# Substitutions in a minibinder designed against an HxlR family transcriptional regulator

Target sequence: MEFVADCRLRMATDLFTHVWDPVVLAALTAGPQRRRALRVNIGGISDKSLTEALERLVGSGLVHRRSYAEAPPRVDYALTALGRTFADGPMRALADWVVQHGDDLIEAEEAP

Starting binder sequence: SEDDEELRRLIEEAKKADLETQKRLIKEAIKLYRRMIREGKVTPKSEDYLKEIPAVFLLYLRRRRAAR

This is the structural model for those sequences.
């Protein structure tokens, strides 16, 4: 897929286009969660935004919707292996940078 | 630990705060985590919370841009 070198970068950064997608991924690093738990743990997210984020993440292969044959039946969401690599790689690198420089970025954008 | 609980509290409150409060809480969370690194007090639990800091930071930046 060599013709998509620029497209690969754009596809990788599309995750950060939608503000809630990395938030949902981060919440799932602690383990699988039901939709209601995600809604509570994330906070500040609407049902619509959570639905759209989960649909995008499932569709992109970073999150897996799982069904359990229990009584009563339940569904949760979990990181796929690919989603785990994204969380542990790019997102961890961003986290480290934000810890070191995030307050500086906030102050720089406020400068006249 | 107490630092882990404080970090969790800051992050959870930042997720639902108004824009100016969110900015303050994110700065506090960043400073707290930086101190935990410096003091060698980072735990597996605090590392789980670390992944949420950039997500809330990005949320803040988007909300600030939308408010302009």
């Amino acid at each position: 897929m060599e013709f998509v070198a620029d497209c690969r970068l754009r596809m990788a950064t599309d995750l950060f286009t939608h503000v809630w997608d990395p938030v949902v991924l981060a919440a799932l690093t602690a383990g699988p969660q039901r939709r209601r738990a995600l809604r509570v743990n994330i906070g500040g997210i609407s049902d619509k935004s959570l639905t759209e984020a989960l649909e995008r993440l499932v569709g992109s292969g970073l999150v897996h919707r799982r069904s359990y044959a229990e009584a009563p039946p339940r569904v949760d969401y979990a990181l796929t292996a690919l989603g785990r690599t994204f969380a542990d790689g790019p997102m961890r690198a961003l986290a480290d940078w934000v810890v070191q420089h995030g307050d500086d970025l906030i102050e720089a954008e406020e400068a006249p | 630990s107490e630092d882990d609980e404080e970090l969790r509290r800051l992050i959870e409150e930042a997720k639902k705060a108004d824009l100016e409060t969110q900015k303050r809480l994110i700065k506090e969370a960043i400073k707290l985590y930086r101190r935990m690194i410096r003091e060698g007090k980072v735990t597996p639990k605090s590392e789980d919370y670390l992944k949420e800091i950039p997500a809330v930071f990005l949320l803040y930046l988007r909300r600030r841009r939308a408010a302009r």

The site is helical and largely nonpolar, formed by target Val19, Trp20 and Val23 together with Leu94, Ala95, Val98, Val99, Leu105 and Ile106. Charged target residues accompany this surface, among them Asp88, Arg92, Asp103, Glu109 and Glu110. The 68-residue binder meets it mainly through its second and third helices. All structures and binding effects are predictions rather than measurements, and may be in error.

Each mutant is made from and compared with the reference, the best design so far, which is initially the starting binder.

## 1. Positions 30, 31, 34 and 64

With valine in place of Ile30, arginine in place of Lys31, aspartate in place of Arg34 and leucine in place of Arg64, the interface is predicted to bind worse. The mutant cannot be placed reliably on the target. In the reference, Ile30 rests on target Val98, Val99 and Gly102, while the binder's Arg34 and Arg64 form salt bridges with target Asp103 and Glu109, respectively. Losing these charge pairs may contribute, but no single substitution can be blamed.

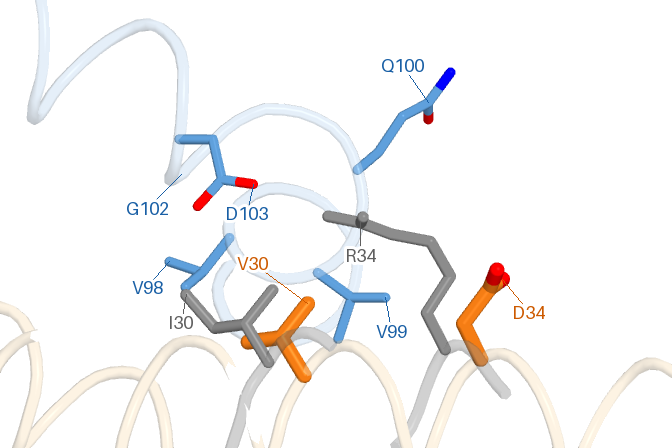
Valine in place of Ile30 and aspartate in place of Arg34 (old side chains gray, new orange), with target Val98, Val99 and Asp103 in blue. The close-ups each come from a single predicted structure, whose polar contacts are dashed; only those that persist from model to model count as bonds in the text.

## 2. Position 51

The binder bearing tyrosine in place of Lys51 is predicted to hold the target better, and becomes the reference. In the third helix, the lysine touches target Thr29 and pairs with target Asp88, but lies near the like charge of target Arg84. Tyrosine instead lies against target Ala26, Met91, Arg92 and Ala95. Broader packing and relief from repulsion probably outweigh the lost salt bridge.

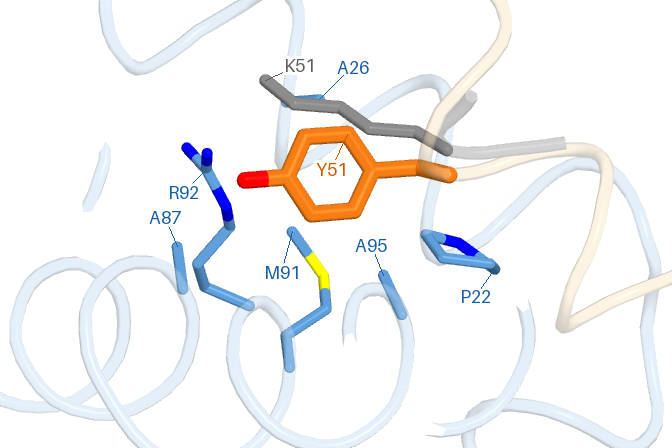
Tyrosine in place of Lys51 near target Ala26, Met91, Arg92 and Ala95, with the old binder overlaid on the new pose.

## 3. Position 51

For leucine in place of Tyr51, computed binding is lower. Leucine retains target Met91 and Arg92 and reaches Thr29, but loses target Ala26 and Ala95. Nonpolar character alone seems insufficient to replace the broad ring, and tyrosine stays.

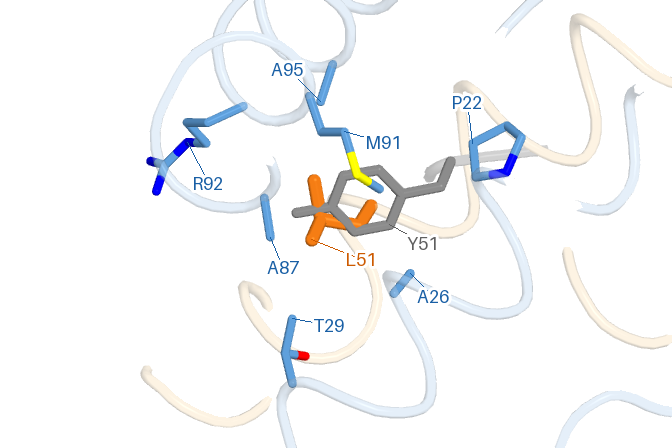
Leucine in place of Tyr51, with target Ala26, Thr29, Met91, Arg92 and Ala95.

## 4. Position 65

The mutant with phenylalanine in place of Arg65, set against the reference, is modelled as an equivalent binder and is not adopted. Neither side chain makes lasting contact from this position late in the third helix, so the ring apparently has no target surface to cover.

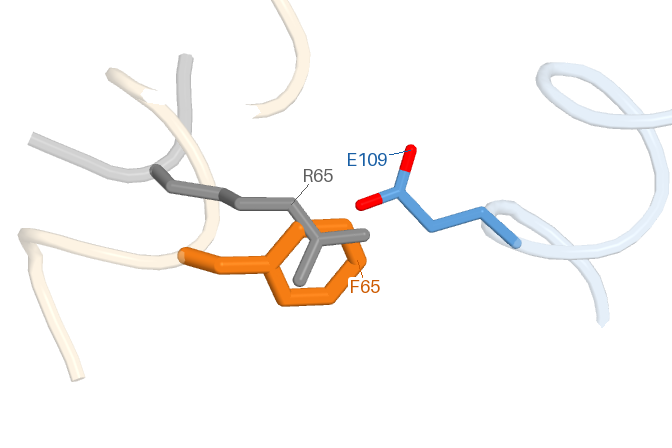
Phenylalanine in place of Arg65, with target Glu109.

## 5. Position 34

With leucine in place of Arg34, the interface is predicted to bind far worse, and arginine is retained. From the second helix, Arg34 hydrogen-bonds to the backbone of target Val99 and Gln100 and pairs with target Asp103. A leucine side chain can do neither and has less reach, which may explain why the mutant has no dependable binding pose.

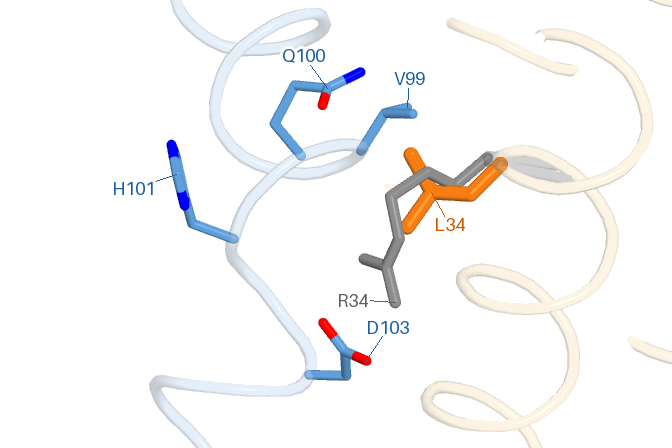
Leucine in place of Arg34, overlaid on the reference pose beside target Val99, Gln100 and Asp103.

## 6. Positions 27, 61, 64 and 65

The binder bearing arginine in place of Lys27, tyrosine in place of Leu61 and glutamine in place of both Arg64 and Arg65 is expected to hold the target less well than the reference. Arg27 keeps the contacts with target Ile106 and Glu110, but not Asp103. The binder's Tyr61, like the leucine, only grazes the surface, and Gln64 trades the salt bridge with target Glu109 for a hydrogen bond. Less positive charge beside an acidic surface may matter, although the effects cannot be separated. None of the four is kept.

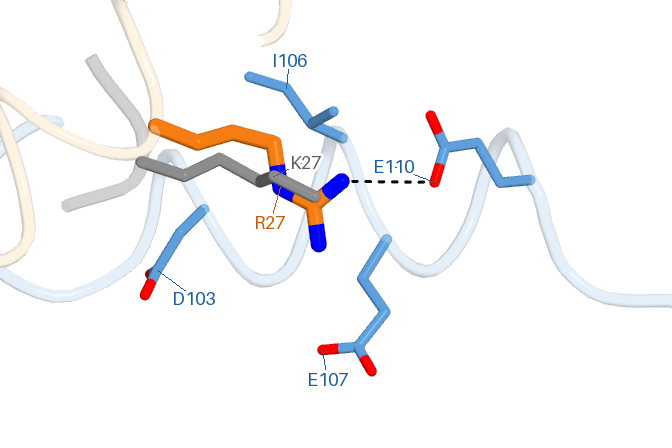
Arginine in place of Lys27, with target Asp103, Ile106 and Glu110.

## 7. Position 64

For asparagine in place of Arg64, predicted binding is steady, and the reference stands. The short, neutral amide scarcely reaches target Glu109, so the arginine's salt bridge to that residue appears dispensable.

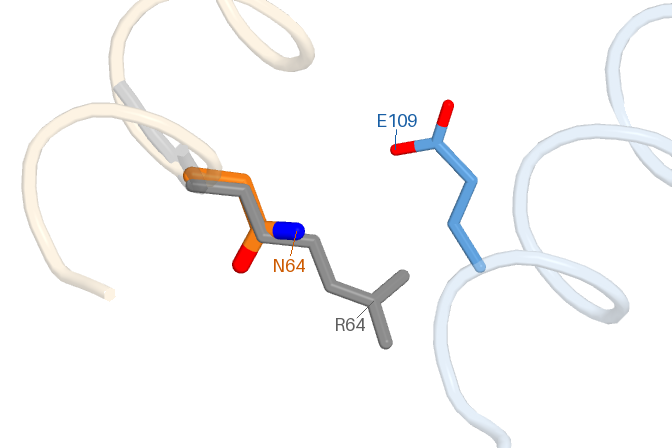
Asparagine in place of Arg64 near target Glu109, with the old binder overlaid on the new pose.

## 8. Position 30

The mutant with lysine in place of Ile30, set against the reference, is a far weaker predicted binder and is discarded. Isoleucine covers target Val98, Val99, Gly102 and Asp103, where the glycine leaves room for close approach. Lysine yields no trustworthy complex, plausibly because burying its charge on this mostly nonpolar patch is costly.

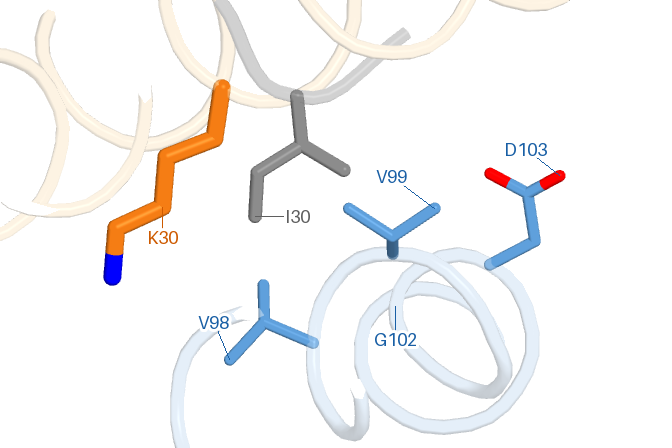
Lysine in place of Ile30, with target Val98, Val99, Gly102 and Asp103.

## 9. Position 61

With arginine in place of Leu61, the interface is predicted to bind better. Leucine only brushes target Leu105 and Glu109, whereas arginine lies along the first and forms a salt bridge with the second. A long chain with a charged tip seems well suited to these nonpolar and acidic neighbours. The binder's Tyr51 also gains contact with target Pro22 and Val23. This mutant becomes the reference.

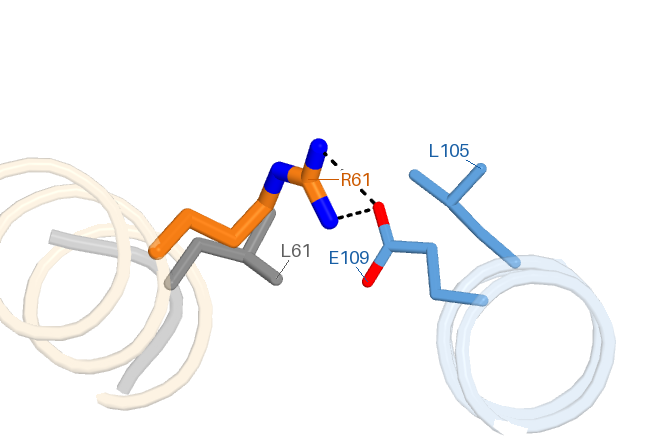
Arginine in place of Leu61, with target Leu105 and Glu109.

## 10. Position 30

The binder bearing methionine in place of Ile30 is computed to hold the target less well, so the reference is unchanged. Methionine covers the same patch and also touches target Val98, but the binder shifts. Its Lys27 loses a salt bridge with target Glu110, and its Arg34 loses a hydrogen bond to the backbone of target Gln100. These losses may outweigh the contacts gained elsewhere.

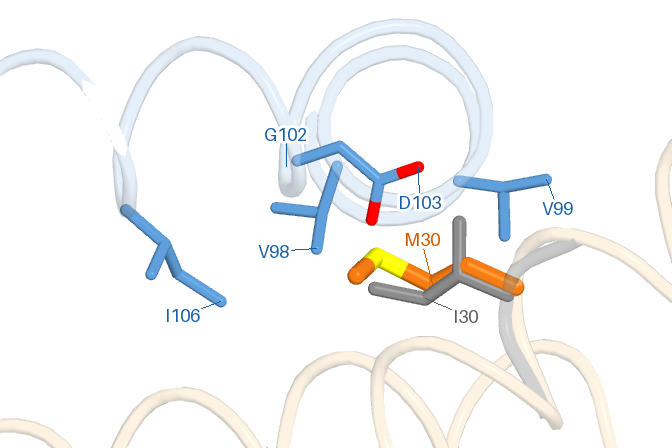
Methionine in place of Ile30 near target Val98, Val99 and Gly102, with the old binder overlaid on the new pose.

## 11. Position 37

For glutamate in place of Ile37, predicted binding is much lower, and isoleucine stays. This second-helix isoleucine only skims target Val99. Glutamate gains a hydrogen bond to target Gln100, but the binder's Lys27, Ile30 and Lys31 all lose their packing against target Asp103. Negative charge near an acidic helix may be unfavourable, though the contacts hardly explain so large a drop.

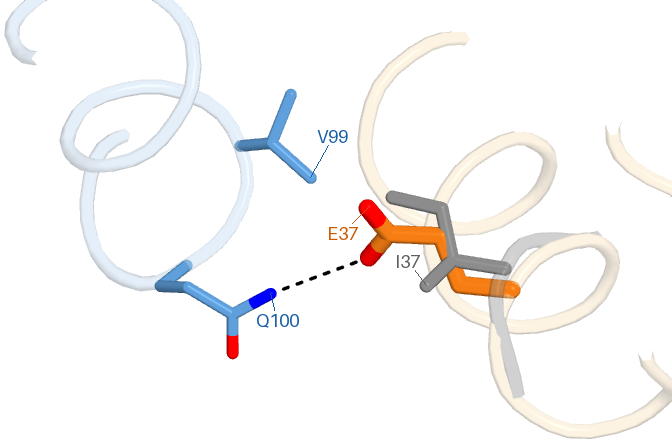
Glutamate in place of Ile37 near target Val99 and Gln100, with the old binder overlaid on the new pose.

## 12. Positions 34, 52, 54 and 61

The mutant with glutamate in place of both Arg34 and Pro54, methionine in place of Glu52 and tyrosine in place of Arg61 is modelled as a far weaker binder than the reference. It has no reliable pose and is set aside. In the reference, Glu52 touches target Trp20, and Pro54 sits against target Phe16, Ala95 and Val98. Putting a charge on that nonpolar surface and removing two salt-bridging arginines could both contribute.

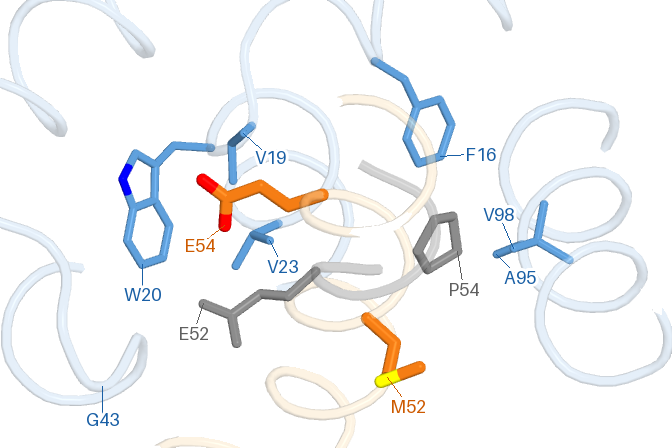
Glutamate in place of Pro54 and methionine in place of Glu52, overlaid on the reference pose near target Phe16, Trp20, Ala95 and Val98.

## 13. Position 48

With histidine in place of Asp48, the interface is predicted to bind worse, and the reference stands. Aspartate lightly touches target Asn41, Ile42 and Gly43, while histidine has no consistent partner. These local contacts explain little, and the effect may be indirect: the binder's Tyr51 loses target Pro22 and Val23, and its Pro54 loses target Phe16.

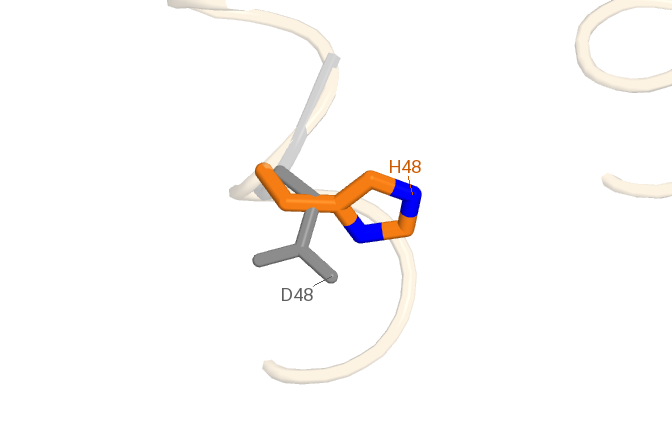
Histidine in place of Asp48, with the old binder overlaid on the new pose and no target residue near enough to draw.

## 14. Positions 30, 31, 48 and 54

The binder bearing methionine in place of Ile30, alanine in place of Lys31, histidine in place of Asp48 and leucine in place of Pro54 is predicted to hold the target better, and becomes the reference. In a shifted pose, Met30 covers target Val98, Val99, Gly102 and Asp103. The binder's Leu54 meets target Leu94 and Ala95, where proline meets target Phe16, Ala95 and Val98. Neither Ala31 nor His48 keeps a lasting contact, and the salt bridge from position 31 to target Glu107 disappears, while the binder's Glu47 gains one with target Arg92.

Met30 and His48 each lower predicted binding when introduced alone. The gain therefore presumably involves Ala31, Leu54 or interplay among the four, but cannot be assigned to any one.

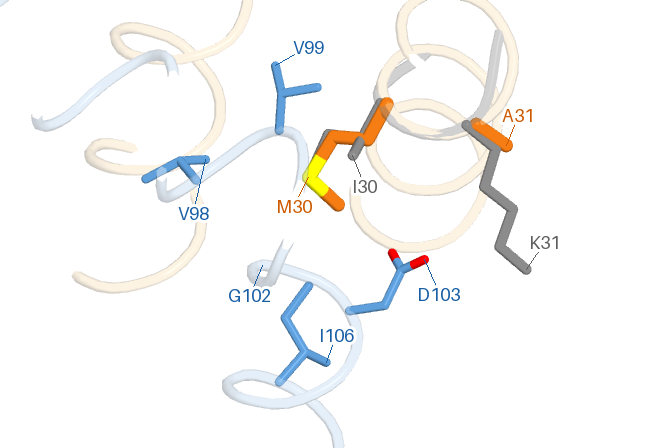
Methionine in place of Ile30 and alanine in place of Lys31 near target Val98, Val99 and Asp103, with the old binder overlaid on the new pose.

## 15. Position 34

For tyrosine in place of Arg34, computed binding is about the same, and arginine remains. Tyrosine keeps contact with target Gln100 but gives up the hydrogen bond to target Val99 and the salt bridge with target Asp103. The binder's Lys27 now pairs with that aspartate and may compensate. Despite the earlier leucine result, a positive charge at position 34 thus seems unnecessary in this background.

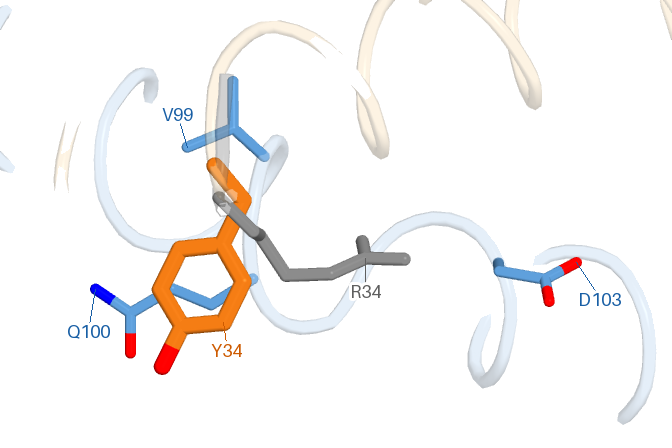
Tyrosine in place of Arg34, with target Val99, Gln100 and Asp103.

## 16. Positions 23, 30, 47 and 51

The mutant with histidine in place of Lys23, aspartate in place of both Met30 and Glu47, and serine in place of Tyr51 is a far weaker predicted binder than the reference. No credible pose emerges, and nothing is carried forward. Asp30 brings charge to a nonpolar patch, and Ser51 lacks the ring that spans target Ala26 and Met91. Salt bridges from Lys23 to target Glu110 and from Glu47 to target Arg92 may also suffer, but the individual contributions are unresolved.

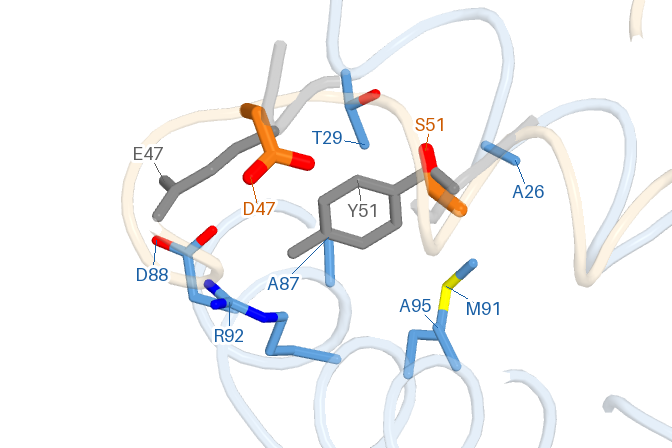
Serine in place of Tyr51 and aspartate in place of Glu47, overlaid on the reference pose near target Ala26, Met91 and Arg92.

## Final design

The best design is mutant 14, which carries Met30, Ala31, His48, Tyr51, Leu54 and Arg61. It is predicted to bind far better than the starting binder, with a confidently modelled interface.

Final binder sequence: SEDDEELRRLIEEAKKADLETQKRLIKEAMALYRRMIREGKVTPKSEHYLYEILAVFLLYRRRRRAAR

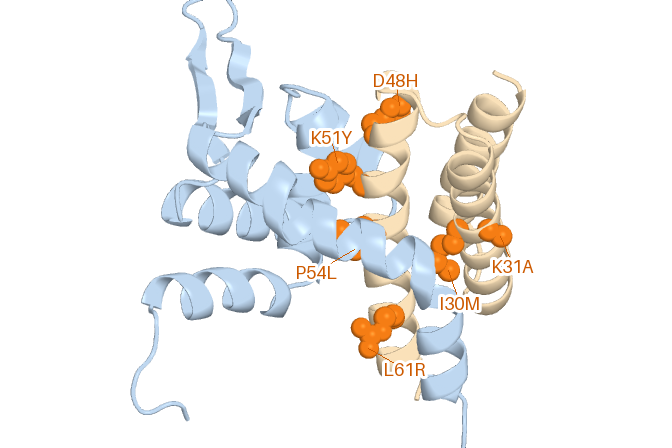
The final complex, with the target pale blue, the binder pale orange and side chains that differ from the start as orange spheres.

The predictions favour a binder with an uncharged core of contacts: a nonpolar residue at position 30 against target Val98, Val99 and Gly102, and tyrosine at 51 between target Ala26 and Met91. Methionine at 30 is favoured only in a combination that includes leucine at 54. The binder's Leu50, Phe57 and Leu59 extend this core, although none is varied here.

Around the core, the predictions favour long side chains: arginine at 61 to reach target Leu105 and Glu109, and arginine at 34 beside target Gln100 and Asp103, with tyrosine tolerated at 34 in the final background. Positions 64 and 65 each accept the single substitution tried. The changes to avoid are charge at 30, leucine at 34 or 51, glutamate at 37 and, on the weaker evidence of combined substitutions, acidic residues at 34 or 54.